# Fitting a helical minibinder to a DJ-1/PfpI domain

How do you grip a surface built mostly of loops, where greasy side chains, charged groups and bare backbone lie side by side? Covering the greasy parts is usually rewarded, but every polar group pulled away from water needs a new partner. That was the problem posed to a 92-residue minibinder by a bacterial DJ-1/PfpI domain-containing protein.

Target sequence: MKKVAVHLVTGFEEIEAVTIIDVLRRANLEVTTVSMTASNEVTGAHQIPVIADVLFSEVEYSNIDALVLPGGMPGAKNLDEHEGLQQQITQFNHEQKLLGAICAAPLVFGHLGILKGKKAVCYPGFESELHGAEILKSPTAVSGNIVTGTGVGTALKFALQLVEELAGKEKSKQLAKAVLVE

Starting binder: QRRYEFSDLAGNGLFTTARRAKDAFLYLRYELFQQGASAAEIENLLRQADRELRLVRRRTRRAGRDTRQSRRDARAFRAAIRSARRALREEQ

This is the structural model for those sequences.
């Protein structure tokens, strides 16, 4: 069973985060929600609080197969400023483990330089922050170990792309029908 | 008025670095775009961002802080403005 860490920070995009968590759990993936704050309760950009499973300091990242960043502002900025998260992302990329980010959150990968020569997407207006990336016009992009998505309206497609990478195309297609993406 | 002006995001009324000005620009553009701002509103933001880039660079040079990092931050802010301007023209 693949294990996924979904990171919640003050100002995260609630629709994106919950969509990712919900869809990945439907795929029978082990999803751990990680608070990037001192509290398990994390409030999103639109004032919806969510109770995370664990704090950042409690995660054993060597046991995690995928690291996923929901977007939102100021959420993406707060993720970008978290040094411990930067270290884990860099390690995941070195090990070629799956990295996912949606909306404004791909800027975190861009600022770390791991998008150089990669194909990526993001929320409109953040493209220059994806340093060195080839920006696509699709809802999602897969480039090696990195998956990116554009935002709220494509959150289901982004989550299903993660399912495809972690559990295979057939599982992703089954879920796409089940959640009425078709 | 439910939208912020770019200058309202500067702490003491002035941005001290191009990095902070770029962050404010990205935030305000994000807020305006998701709220359905008109092309005219985005154009106004772009003009304000262009002006602030020039002012921050001038302030940095006069204060003796024209470092390699400050120049990189200024180029990043300019790139963000150019990218947003291109996107606006393509939508027309």
């Amino acid at each position: 069973m693949k294990k996924v860490a979904v990171h919640l920070v003050t100002g995260f995009e609630e629709i994106e985060a919950v969509t990712i968590i919900d869809v990945l759990r439907r795929a029978n993936l082990e999803v751990t929600t990680v608070s990037m704050t001192a509290s398990n309760e994390v409030t999103g950009a639109h004032q919806i609080p969510v109770i995370a499973d664990v704090l950042f300091s409690e995660v054993e990242y060597s046991n995690i197969d995928a690291l996923v960043l929901p977007g939102g502002m100021p959420g993406a900025k707060n993720l970008d400023e978290h040094e411990g998260l930067q270290q884990q992302i860099t390690q995941f990329n070195h090990e070629q483990k799956l990295l996912g980010a949606i909306c404004a959150a791909p800027l975190v990968f861009g600022h770390l330089g791991i998008l150089k020569g990669k194909k990526a997407v993001c929320y409109p207006g953040f493209e220059s922050e994806l340093h060195g990336a080839e920006i696509l016009k699709s809802p999602t992009a897969v480039s090696g170990n990195i998956v990116t998505g554009t935002g709220v309206g494509t959150a289901l497609k982004f989550a299903l792309q993660l399912v495809e990478e972690l559990a295979g195309k057939e599982k992703s297609k089954q879920l796409a029908k089940a959640v009425l993406v078709e | 008025q439910r939208r912020y002006e770019f200058s309202d995001l500067a702490g003491n009324g002035l941005f001290t670095t191009a990095r902070r000005a770029k962050d404010a620009f990205l935030y305000l553009r994000y807020e305006l775009f998701q709220q359905g701002a008109s092309a005219a509103e985005i154009e106004n933001l772009l003009r304000q961002a262009d002006r602030e880039l020039r002012l921050v660079r001038r302030r940095t040079r006069r204060a003796g802080r024209d470092t390699r990092q400050s120049r990189r931050d200024a180029r990043a802010f300019r790139a963000a403005i150019r990218s947003a301007r291109r996107a606006l023209r393509e939508e027309q």

Every structure and outcome here was computed, and none was measured in a lab. Each variant made one change to the parent sequence, meaning the best binder so far.

## 1. Y27E

The Y27E variant showed improved predicted binding. On the binder's first helix, glutamate rested against target M73 just as tyrosine had. The gains came elsewhere: binder Y30 reached target G72 and C103, and binder S83 formed a hydrogen bond with target E127. Perhaps the slimmer side chain let the binder settle closer. Y27E joined the parent sequence.

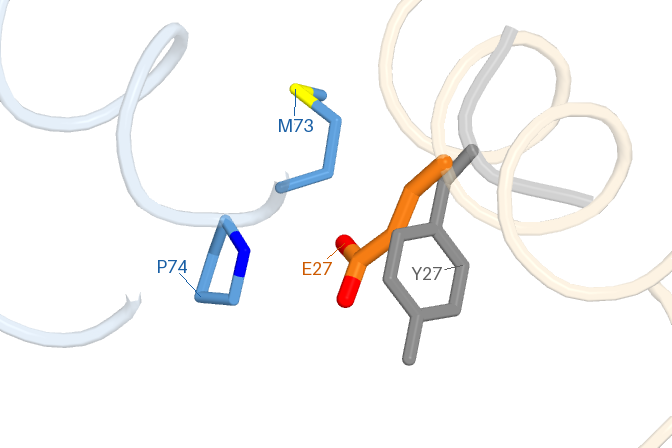
Y27E beside target M73 and P74, with the old side chain in gray, the new one in orange and target residues in blue. Each close-up shows one of several predicted models, with close polar atoms joined by dashes; the description keeps to bonds found in a majority of the models.

## 2. R2M

Within the binder, the R2M change sharply decreased predicted affinity. Position 2 lay in a loop, where neither arginine nor methionine made lasting contact with the target, so the contacts did not explain the drop.

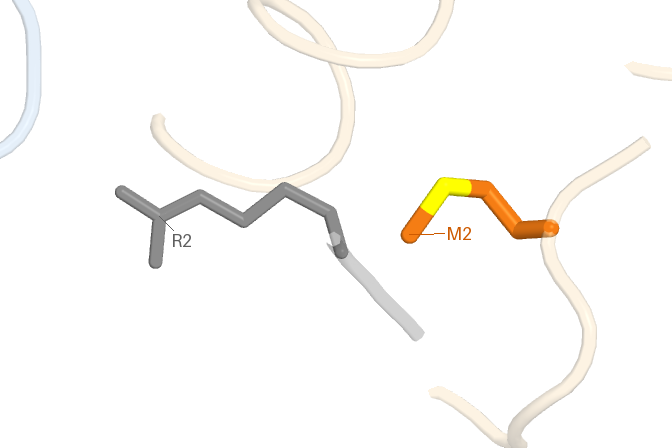
R2M, with the old binder laid onto the new pose and no target residue near enough to draw.

## 3. R2V

What R2V did to modelled binding, relative to the parent sequence, was reduce it. Valine also had no stable contact with the target, although binder A87 lost its packing against target P124. Any effect was presumably indirect, and arginine stayed.

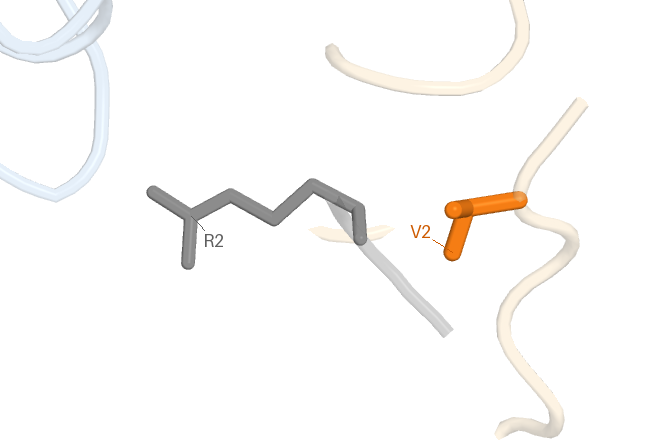
R2V, with the old binder overlaid on the new pose and no target residue within drawing range.

## 4. A80L

A quick pass on A80L: it seemed binding-neutral in the prediction. On the binder's third helix, alanine had grazed target G125, S128 and E129, and leucine brushed only the first two.

Binder K22 stopped packing against target E129, and binder R29 lost its hydrogen bond to the backbone of target P124. However, binder D23 was no longer close to the like-charged target E81, which may have offset those losses. The change was not kept.

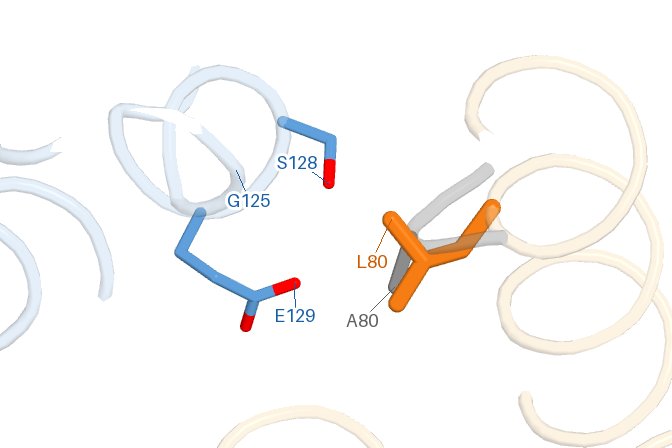
A80L near target G125, S128 and E129.

## 5. E27W

The E27W variant showed reduced predicted binding. Tryptophan still lay against target M73, but binder A87 lost touch with target P124. Both aromatic residues had now fared worse here than glutamate, suggesting that a bulky ring hindered seating elsewhere, or that the negative charge helped. Glutamate remained.

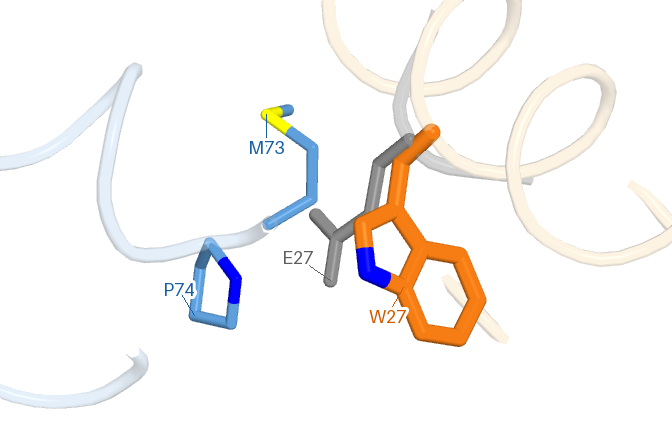
E27W beside target M73 and P74.

## 6. A80Q

The A80Q change greatly decreased the binder's computed affinity. Glutamine replaced alanine's glancing contacts with a hydrogen bond to target S128. Meanwhile, binder K22 lost its packing against target E129, and binder R29 and S83 lost their hydrogen bonds to the target's P124 backbone and E127, respectively. The new bond apparently could not pay for the disruption around it.

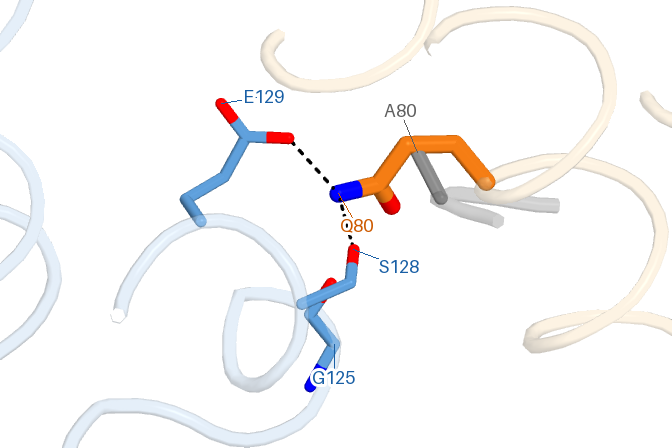
A80Q with target G125, S128 and E129.

## 7. Y30T

What Y30T did to predicted binding was weaken it severely. From the first helix, tyrosine had spanned target G72, M73, C103, Y123 and F126, whereas threonine reached only M73. Binder S83 also traded its hydrogen bond with target E127 for packing against target G125. A short, branched side chain probably could not cover this largely nonpolar patch as a broad ring did.

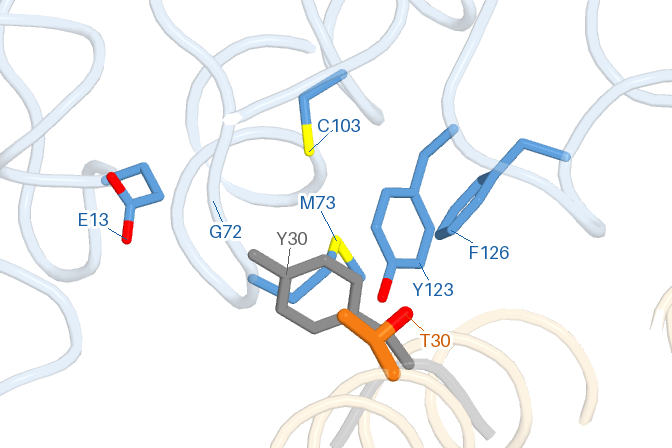
Y30T among target E13, G72, M73, C103, Y123 and F126.

## 8. Y30E

In brief, Y30E seemed to hurt modelled binding badly. The variant could not be placed reliably on the target, leaving no new contacts to interpret. Losing the ring was the likely problem again, perhaps compounded by putting a charge among sulfur-containing and aromatic side chains. The parent sequence kept its tyrosine.

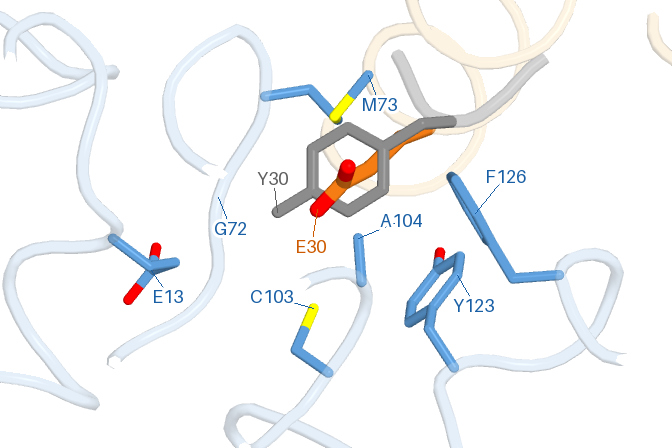
Y30E with nearby target residues, including E13, M73, C103, Y123 and F126.

## 9. S83F

The S83F variant showed much weaker predicted binding. Serine, on the third helix, had hydrogen-bonded to target E127, and with phenylalanine no dependable bound arrangement emerged. A small hydroxyl suits a carboxylate partner, while a phenyl ring cannot supply that bond and may also have crowded the target loop.

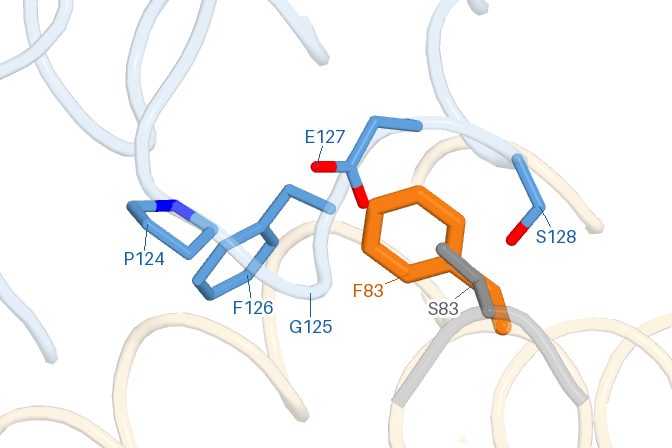
The S83F variant laid onto the earlier design's pose, beside target P124, G125, F126, E127 and S128.

## 10. A87V

Within the binder's third helix, the A87V change increased predicted affinity. Both alanine and valine packed against target P124, and no new partners appeared. Valine's two extra methyl groups plausibly made a snugger fit with the nonpolar proline ring. A87V was carried forward alongside Y27E.

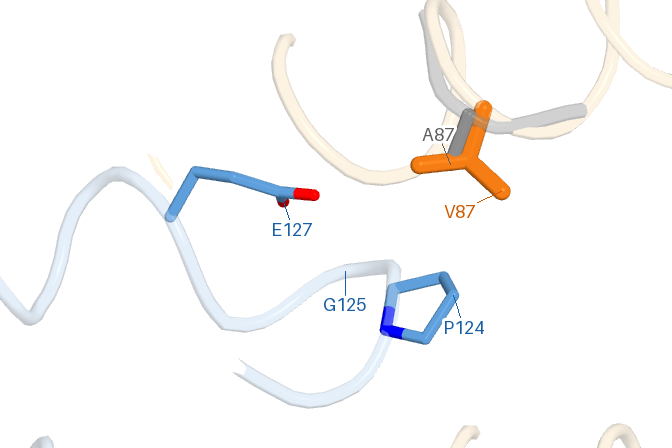
A87V next to target P124, G125 and E127.

## 11. F33R

Relative to the new parent sequence, F33R reduced computed binding drastically. Phenylalanine on the first helix had leaned against target Y123 and P124, while the arginine variant's placement was uncertain. Aromatic rings pair well with both tyrosine and proline, and a flexible, charged chain was probably a poor substitute.

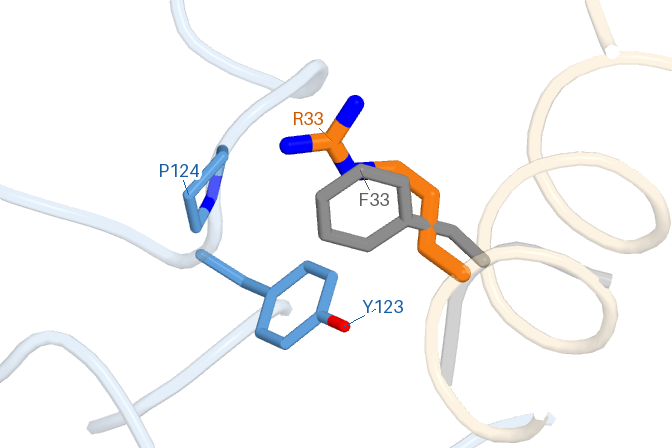
F33R with target Y123 and P124.

## 12. A80K

A quick look at A80K: it seemed very damaging to predicted binding. In the current parent sequence, alanine made a backbone hydrogen bond to target S128. With lysine, there was no trustworthy pose. Since leucine had been tolerated earlier and glutamine had not, bulk alone seemed an unlikely cause, and the cost of partly burying a polar tip offered a better explanation.

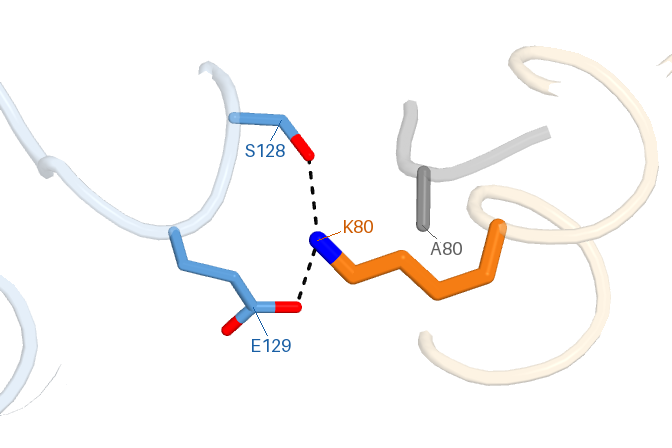
A80K beside target S128 and E129.

## 13. R29Y

The R29Y variant showed stronger binding in the prediction. On the first helix, tyrosine preserved the hydrogen bond that arginine had made to the backbone of target P124, and it added packing against target G125 and F126. The benefit probably came from satisfying the loop's backbone while covering more of its surface. The parent sequence now carried Y27E+R29Y+A87V.

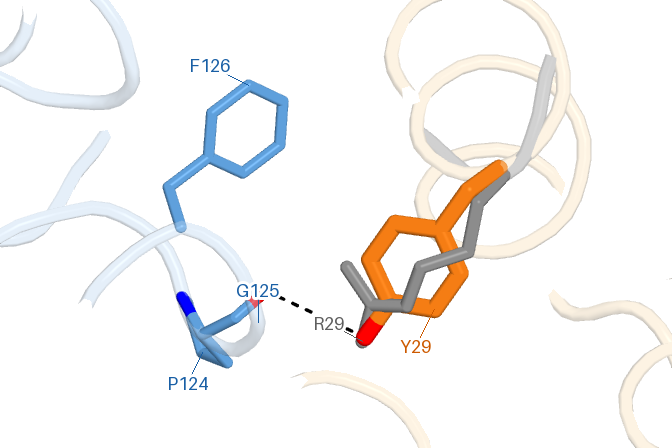
R29Y alongside target P124, G125 and F126.

## 14. E31Q

The E31Q change did not appreciably alter the binder's expected affinity. Glutamate at this first-helix position had no persistent partner on the target. Glutamine hydrogen-bonded to the backbone of target M73, and binder Y29 gained packing against target P124. The new bond may have done little more than replace one with water, and the change was left behind.

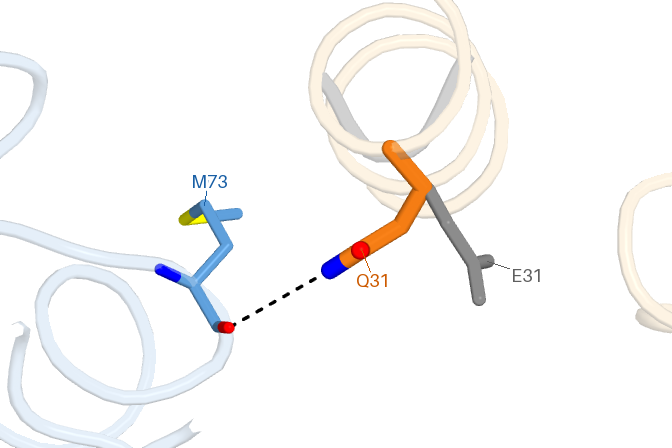
E31Q near target M73.

## 15. V87L

What V87L did to predicted binding was cut it steeply. Leucine still met target P124, but binder Y29 lost both its hydrogen bond to that residue's backbone and its packing against target F126. Valine had outperformed alanine, yet one more carbon apparently overshot the available space and disturbed the neighbouring contacts. Valine stayed.

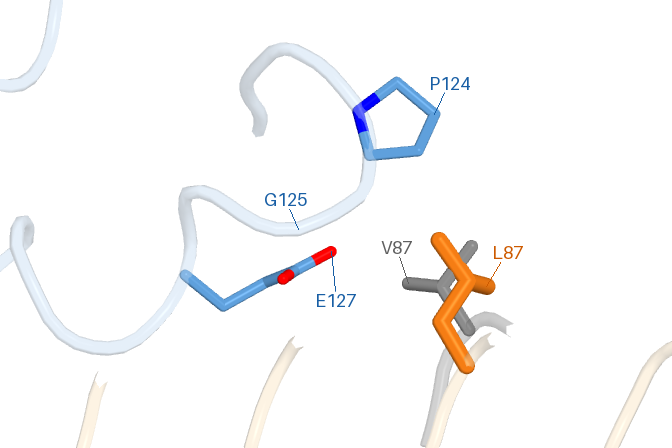
V87L next to target P124, G125 and E127.

## What this target wants

The best design overall was Y27E+R29Y+A87V. It was predicted to bind far better than the starting binder, with a confidently modelled interface.

Final binder: QRRYEFSDLAGNGLFTTARRAKDAFLELYYELFQQGASAAEIENLLRQADRELRLVRRRTRRAGRDTRQSRRDARAFRAAIRSARRVLREEQ

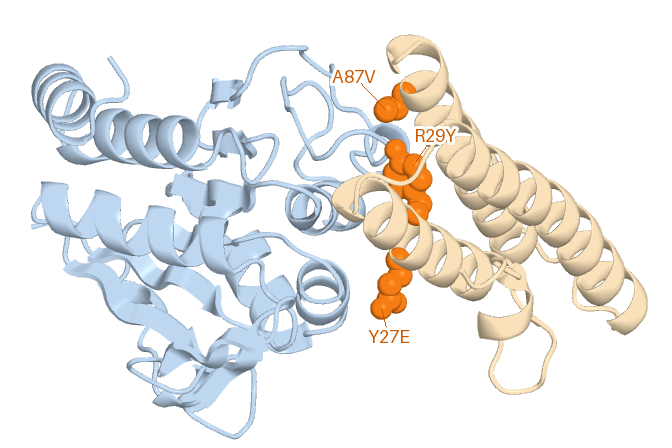
The whole final complex, with the target in pale blue, the binder in pale orange and side chains that differ from the start as orange spheres.

On the binder's first helix, the predictions favor an aromatic face: Y30 across the target patch around M73, C103 and F126, F33 against target Y123 and P124, and Y29 both covering the target's P124–F126 loop and bonding to its backbone. Binder L26 added packing against target F126 and E129, though it was never varied. At position 27, glutamate is preferred to a large ring.

On the third helix, they favor compact side chains: alanine at 80, with leucine tolerated, serine at 83 to bond with target E127, and valine at 87 against target P124. Salt bridges from binder K22 to target E129 and from binder E90 to target K137 rounded out the interface, but their importance went untested.

The predictions argue against replacing the rings at 30 and 33 with short or charged residues, placing long polar chains at 80, putting a bulky ring at 83, or growing 87 to leucine. They also favor keeping binder R2, for reasons the contacts did not reveal. An extra hydrogen bond was not enough by itself, and the changes they rewarded all left the existing contacts intact.